# Side-chain swaps in a minibinder against nitrate reductase

The target is nitrate reductase from Rhodobacterales.

Target sequence: MSASDTYRVADLLMRDRRRWQAMGLVEALDLPQGCIGAGFVRNLVWDHRHGGARDCRQEDIDVLFYDQDITDAEYDAEIEATLRESAPDLNWSVKNQARMHLRNQDAPYISVENAMRFWPETATAIAAVRSGNDCIIIAPFGLSDLDRLILRPTSAAPHKVAAFLARVRAKNWRTRWPKVQVVGDNNQA

Starting binder sequence: MSRPLTQRERVALRREAMRAFNERVKARRGYPDEDIRLDDAIDKLREFNRLLKEYNRAARAERAR

Folding the sequences together gives this model.
């Protein structure tokens, strides 16, 4: 992952005022390993490559953190309530990654970055952290697939590839991002 | 007597602080620009978080004695 690619993604986030403000609210909560990821980063970058970003209010704001000491879903909902008090027009979703392995049928995760390695697509396994006036990108698989407009499953296992392709179809991502290439469904030479 | 606040307690206190901030904003007829309000909300949350961290640091130092 090149420093230039990281800077470009960070710059897009910092220049989008409402997304940068959302990251500021999450930073201010001081959650263990707190960040915003998944479609929050991917959609901004890919929309930019397709004519410009959608309004942040139209997007899910996927807040991630990792706290082994409090793993009930009610705790996540309490954090969501704080964010809704601060920015009621944004579509907040808060998930403590220390509890998500049960839903995903994985072994327990050891961090947010570790949990992201088990997410279904490499370009979705990206998160951003605001630290003062700096934007830090977390990308366990790097930014190459994101930058090259590639939807790639994080696992080559056949059942995982099949589930990935079903997810791409259900999400209608080929229509939203016609320049994106999907691995395993269009493996043209 | 003072003990460090748990993460859950800090979340609840931050939520209450933000509710109070927004109620005061509404009482003053709010802000003309949501971007300005949201920047101020971020600053208030940062300030409150600093106070909670200072409280926990002091409480931990007291218990370590």
């Amino acid at each position: 992952m090149s420093a230039s690619d990281t800077y470009r993604v960070a710059d897009l986030l910092m220049r989008d005022r409402r997304r940068w403000q959302a990251m500021g609210l999450v930073e201010a909560l001081d959650l263990p390993q707190g960040c915003i990821g998944a479609g929050f980063v991917r959609n901004l970058v890919w929309d930019h490559r397709h004519g410009g970003a959608r309004d942040c209010r139209q997007e899910d704001i996927d807040v991630l953190f990792y706290d082994q000491d409090i793993t009930d879903a009610e705790y996540d909902a309490e954090i969501e309530a704080t964010l809704r008090e601060s920015a009621p027009d944004l579509n907040w979703s808060v998930k403590n990654q220390a509890r998500m392995h049960l839903r995903n049928q994985d072994a327990p995760y050891i961090s947010v970055e570790n949990a992201m390695r088990f997410w279904p697509e490499t370009a979705t396994a990206i998160a951003a952290v605001r630290s003062g006036n700096d934007c830090i990108i977390i990308a366990p698989f790097g930014l190459s697939d994101l930058d090259r407009l590639i939807l790639r499953p994080t696992s080559a296992a056949p059942h995982k590839v099949a589930a990935f392709l079903a997810r791409v179809r259900a999400k209608n991502w080929r229509t939203r991002w016609p320049k994106v290439q999907v691995v395993g469904d269009n493996n043209q030479a | 007597m003072s003990r460090p606040l748990t993460q859950r307690e800090r979340v609840a206190l931050r939520r209450e602080a933000m509710r109070a901030f927004n109620e005061r904003v509404k009482a003053r007829r709010g802000y003309p620009d949501e971007d300005i309000r949201l920047d101020d909300a971020i600053d208030k949350l940062r300030e409150f978080n600093r106070l909670l961290k200072e409280y926990n640091r002091a409480a931990r130092a007291e218990r370590a004695r």

All structures and binding outcomes here are computational predictions, not measurements.

## Binder helix 1 and the surface around target Y75

Round 1 combines R8Q with M18Y, and the pair is expected to reduce affinity sharply. Binder R8 lies against target I70 and Y75 and forms salt bridges with D72 and E78, whereas the neutral glutamine only grazes I70. At binder position 18, a loosely engaged methionine becomes a tyrosine that hydrogen-bonds to the backbone of target L25 and rests on A28, L29 and T82. The binder also shifts. Either swap could be responsible, and the starting design remains the incumbent.

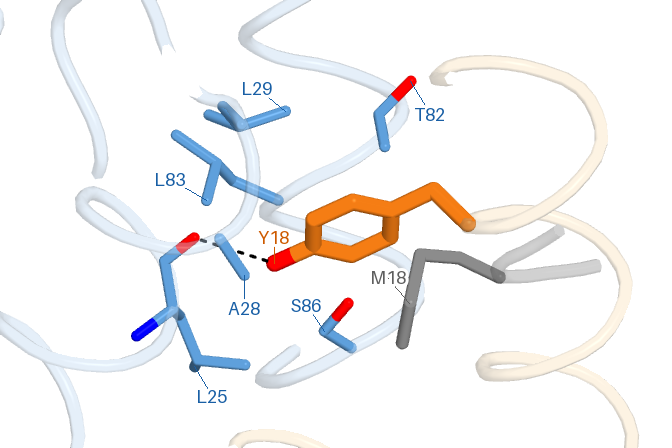
M18Y near target L25, A28, L29 and T82, with the old binder overlaid on the new pose; the old side chain is gray, the new one orange and target residues blue. In every panel, a dashed line is a polar contact in that particular model; the text counts only contacts that most of the models share.

Round 2 tries R15K, which the calculation strongly disfavors. The arginine rests on target A81 and T82, while the lysine turns to Y75 and E78, pairing with the latter's charge. Meanwhile, binder V11 loses target E78 and I79. Both side chains are positive, so arginine's shape and reach probably matter here.

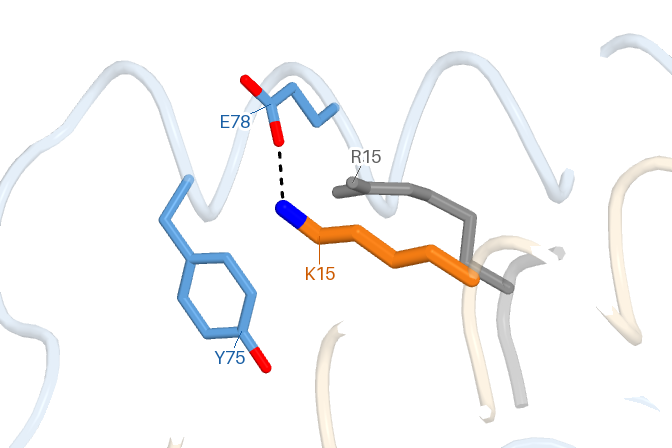
R15K beside target Y75 and E78, with the old binder overlaid on the new pose.

In round 3, V11Y is expected to hurt. The valine nestles among target Y75, E78 and I79. Tyrosine keeps Y75 and I79 but gives up E78, and farther along the helix binder R15 comes away from target A81. A large aromatic ring may be more than this spot can hold without disturbing its neighbors.

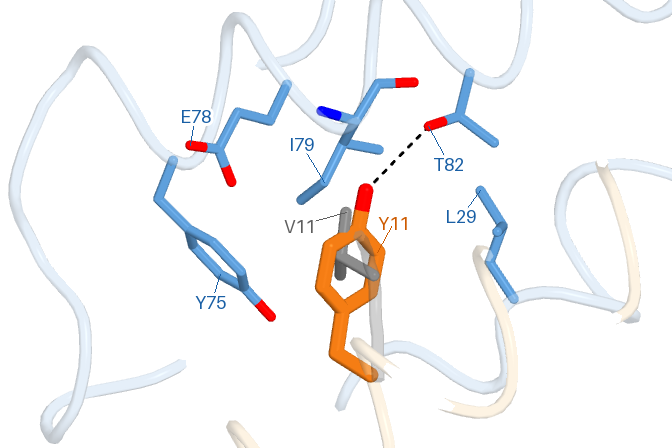
V11Y among target L29, Y75, E78, I79 and T82.

## Both binder helices and the target's helical face

Round 4 pairs N22R with L45W and is heavily disfavored by the calculation. Binder N22 hydrogen-bonds to the backbone of target E85; arginine bonds instead to the E78 backbone and to T82. Tryptophan at binder position 45 keeps the leucine's contacts with target A28 and L29 and adds T82. These local gains come with a displaced binder, whose R8 loses its salt bridge to target D72. This round alone cannot separate the two swaps.

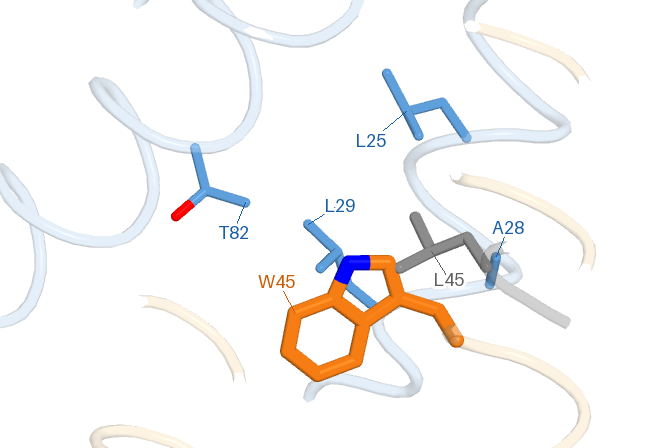
L45W with target L25, A28, L29 and T82.

L38R, in round 5, is expected to reduce affinity greatly. The leucine on helix 2 sits against target R18, Q21 and A87. With arginine there, the calculation cannot place the binder reliably, so there are no new contacts to interpret. A plausible cause is that a compact nonpolar group has become a long positive one, right beside the positive charge of target R18.

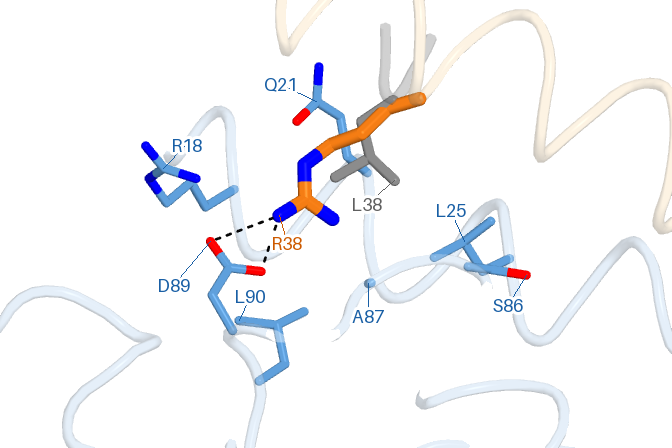
L38R amid target R18, Q21, L25 and A87.

Round 6 brings R46Q and N49M, together expected to hurt badly. In the incumbent, binder R46 forms a salt bridge with target E27 and leans on A28, while binder N49 only brushes target A28, L29 and D30. The variant has no trustworthy binding geometry. Glutamine cannot supply the charge that pairs with target E27, which may be the problem, though the methionine could contribute too.

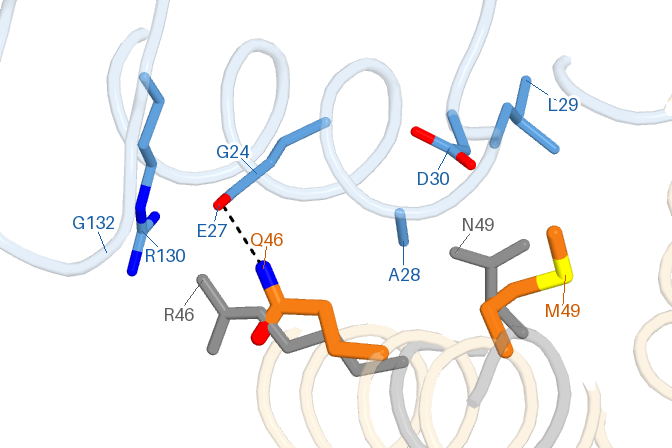
R46Q and N49M near target E27, A28, L29, D30 and R130.

The swaps in round 7 are R14Y and R15E, and the calculation strongly disfavors them. Binder R14 contacts target L29 and hydrogen-bonds to its backbone, and binder R15 covers target A81 and T82. Where the replacements would sit is uncertain. Removing two positive charges and adding a negative one probably suits this surface poorly, given the nearby target acids D30, E78 and E85.

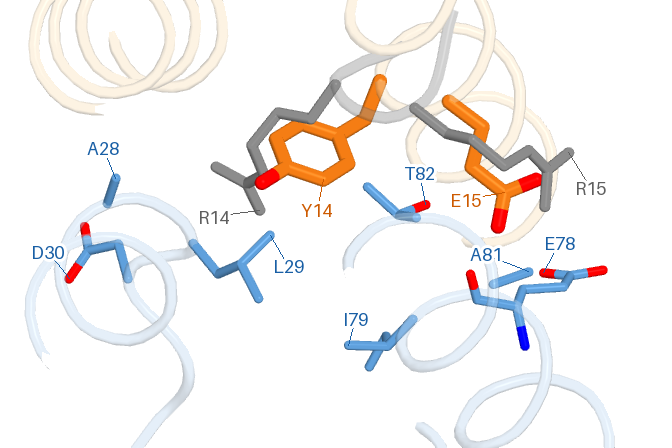
R14Y and R15E with target L29, D30, E78, A81 and T82.

Round 8 tests N22R alone, and it is expected to reduce affinity substantially. The hydrogen bond to the backbone of target E85 gives way to one with T82. Again the binder moves, and its R8 parts from target D72. So this swap is damaging even without the L45W of round 4, perhaps because a short amide can reach the target backbone without pushing the helix out of position.

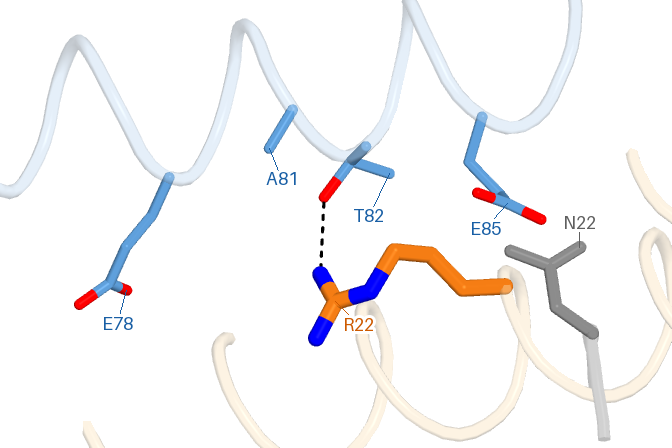
N22R near target E78, A81, T82 and E85, with the old binder overlaid on the new pose.

Round 9 makes I42T, a swap expected to hurt a great deal. The isoleucine fits against target Q21, G24 and L25, while the threonine variant finds no dependable placement. Because glycine has no side chain, target G24 likely leaves a hollow for a sizable nonpolar group. The smaller, more polar threonine would fill it less well.

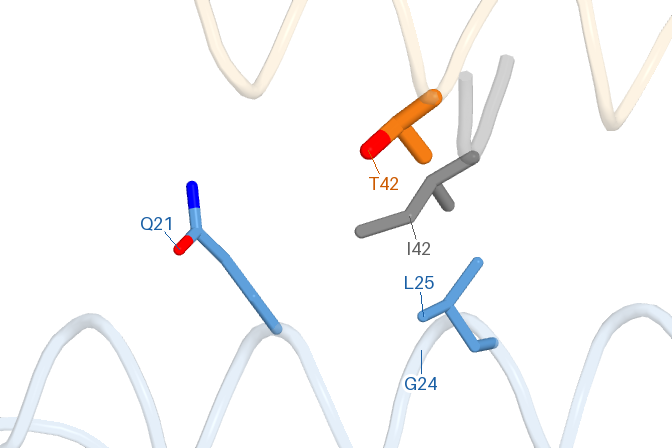
I42T beside target Q21, G24 and L25, with the variant overlaid on the earlier design's pose.

In round 10, L45F is disfavored by the calculation. Leucine sits snugly on target A28 and L29, but phenylalanine, although larger, only skims A28 and S86. Helix 1 loses contacts too, including that between binder V11 and target E78. Hydrophobicity alone appears insufficient, and the flat phenyl ring may fit this patch less well than a branched chain.

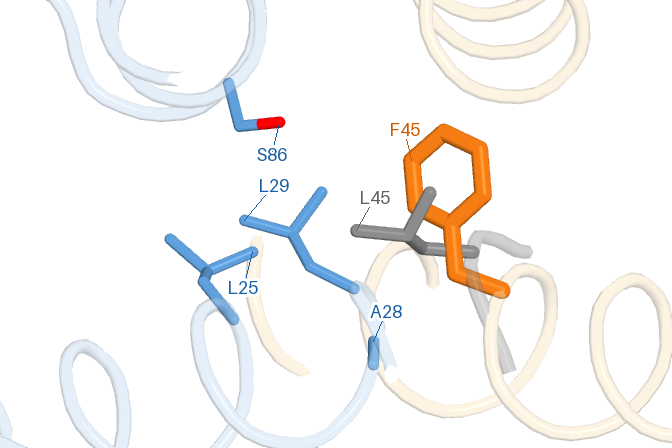
L45F with target L25, A28, L29 and S86.

## The charged rim and target I79

Round 11 introduces D39L, which is expected to reduce affinity severely. Binder D39 forms a salt bridge with target R17 and a hydrogen bond with Q21. Leucine can make neither, and the calculation settles on no reliable complex. This end of the site is basic, with target R17 and R18 side by side, so a carboxylate is probably the better partner.

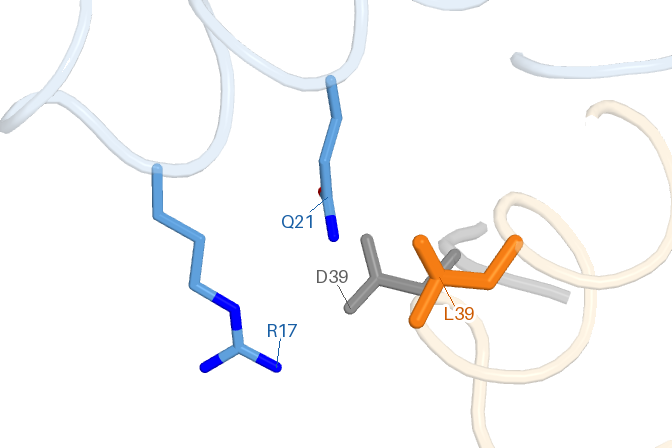
D39L next to target R17 and Q21.

R8H, the swap in round 12, is expected to hurt. Histidine keeps the contact with target I70 but loses Y75 and the salt bridges to D72 and E78, and the binder changes position. Being shorter and mostly uncharged at neutral pH, histidine seems unable to span those acids as arginine does.

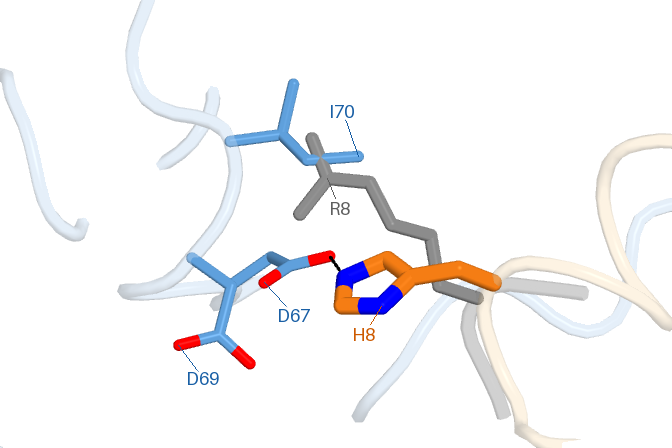
R8H near target D67, D69 and I70, with the old binder overlaid on the new pose.

Round 13 tries R46S, and the calculation disfavors it by a wide margin. The arginine's links to target E27 and A28 vanish, and serine makes no lasting contact in their place. The swap also removes a positive charge from beside target R130, but any relief from repulsion apparently counts for less than the lost interactions.

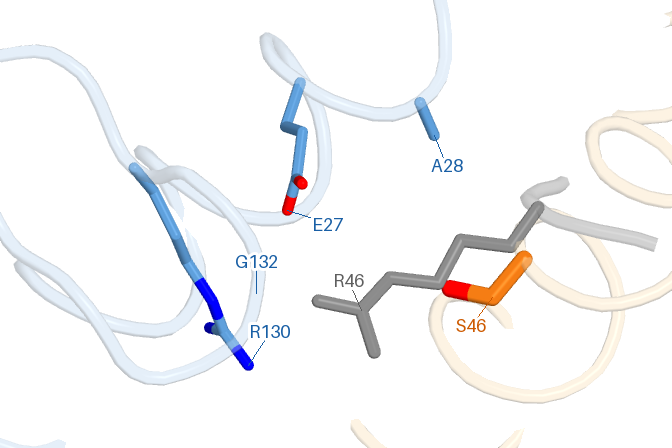
R46S with target E27, A28, R130 and G132.

Round 14 tries V11I, which is expected to enhance affinity. Where valine touches target Y75, E78 and I79, isoleucine lies against L29 and I79. Binder M18 gains contact with target E85, although other contacts lapse, such as binder L45 with target L29. One extra carbon may improve the nonpolar fit without the bulk of the tyrosine in round 3. The V11I design becomes the incumbent.

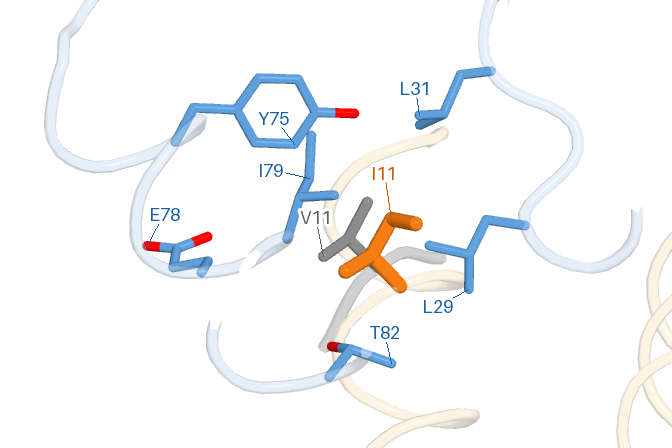
V11I among target L29, Y75, E78, I79 and T82.

Round 15 adds K53N to that design and is expected to hurt considerably. Binder K53 forms a salt bridge with target D30, which the shorter, neutral asparagine hardly reaches. No other contact is seen to change, suggesting that this charge pair matters despite lying at the edge of the interface.

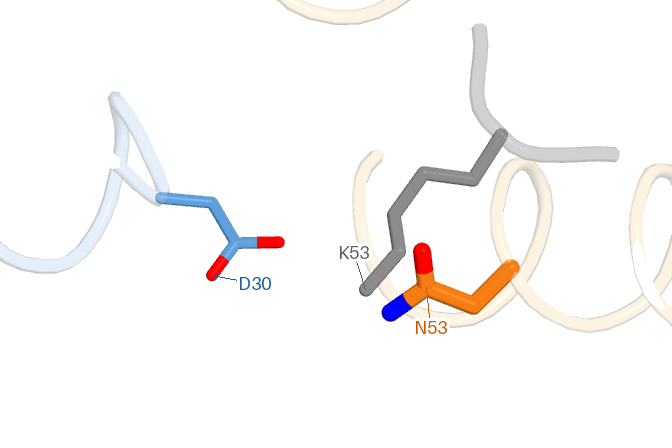
K53N beside target D30.

## The acidic patches at target D72, E78 and E27

In round 16, R8K is strongly disfavored by the calculation. Lysine retains the positive charge, yet it forms neither salt bridge to target D72 or E78 and makes only glancing contact with I70 and Y75. Binder I11 also loses target L29. The site probably depends on arginine's broad, flat guanidinium group, which can donate hydrogen bonds in several directions while lying against an aromatic ring.

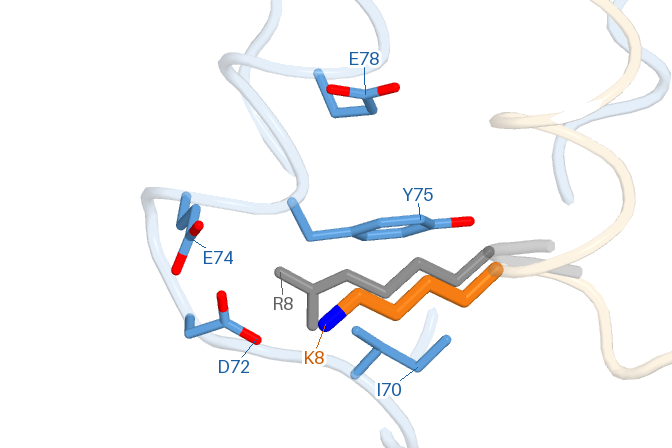
R8K with target I70, D72, Y75 and E78.

Round 17 reverses the charge with R8E, and this is expected to reduce affinity steeply. Of the arginine's partners, glutamate keeps only target Y75, and binder M18 also loses target E85 and S86. Repulsion from target D72 and E78 is plausible. Since histidine and lysine also fall short, however, the loss of arginine's particular interactions is the likelier common cause.

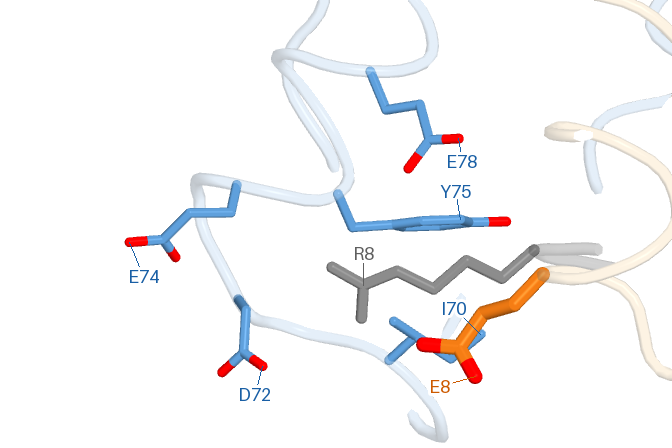
R8E near target I70, D72, E74, Y75 and E78.

Round 18 combines R46K with N49T, and the pair is expected to help. Lysine preserves the salt bridge to target E27, restores contact with A28 and no longer puts a like charge close to R130. Threonine hydrogen-bonds to the backbone of target A28, which the asparagine only brushed. On helix 1, binder Q7 gains target D67 and Y75, and binder I11 trades target L29 for E78. Neither swap is tested alone, so the credit belongs to the pair, and both are carried forward.

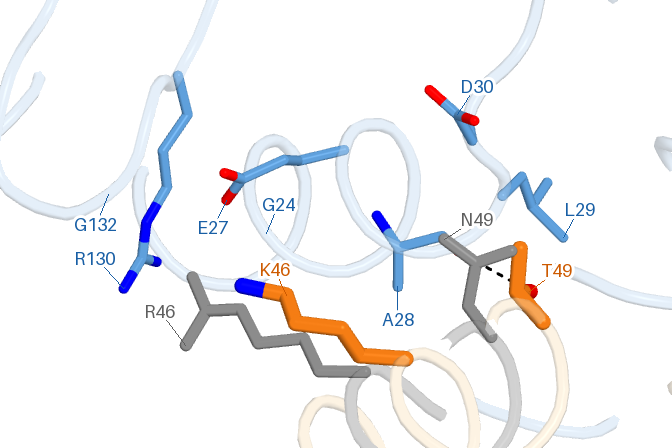
R46K and N49T with target E27, A28, D30 and R130.

## The whole interface

The best design carries V11I, R46K and N49T. The calculation strongly favors it over the start and predicts its interface with confidence.

Final binder sequence: MSRPLTQRERIALRREAMRAFNERVKARRGYPDEDIRLDDAIDKLKEFTRLLKEYNRAARAERAR

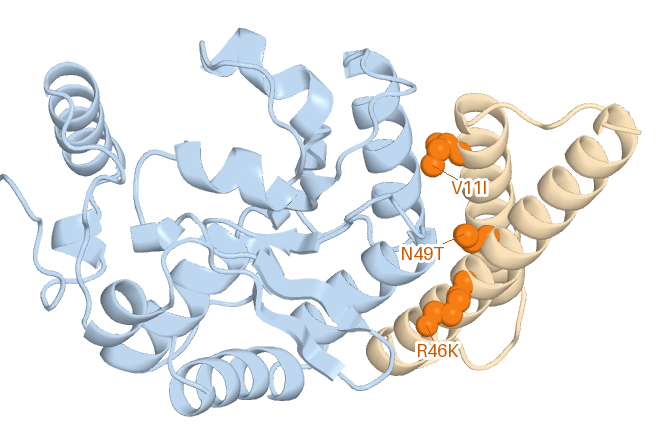
The final complex, with the target pale blue, the binder pale orange and the side chains from V11I, R46K and N49T as orange spheres.

At the center of the interface, the predictions favor medium-sized, branched, nonpolar side chains. Binder I11 sits on target Y75, E78 and I79; binder L38 on target R18, Q21 and A87; binder I42 on target Q21, G24 and L25; and binder L45 on target A28 and L29.

Around that center, they favor complementary charges with suitable reach. Binder position 8 prefers arginine specifically, facing target D72 and E78. Binder D39 pairs with target R17, binder K46 with target E27, and binder K53 with target D30. Binder D35 and R19 also form modelled salt bridges, though neither is varied. Short polar residues suit the target's exposed backbone, with binder N22 bonding to target E85 and binder T49, tested only alongside K46, bonding to target A28.

The predictions argue against tyrosine at binder position 11, phenylalanine at 45, arginine at 22 or 38, threonine at 42, and removing the charge at 8, 39, 46 or 53. They also favor judging each arginine by its surroundings: lysine is strongly disfavored at binder positions 8 and 15, yet belongs to a favored pair at 46, where it keeps the salt bridge to target E27.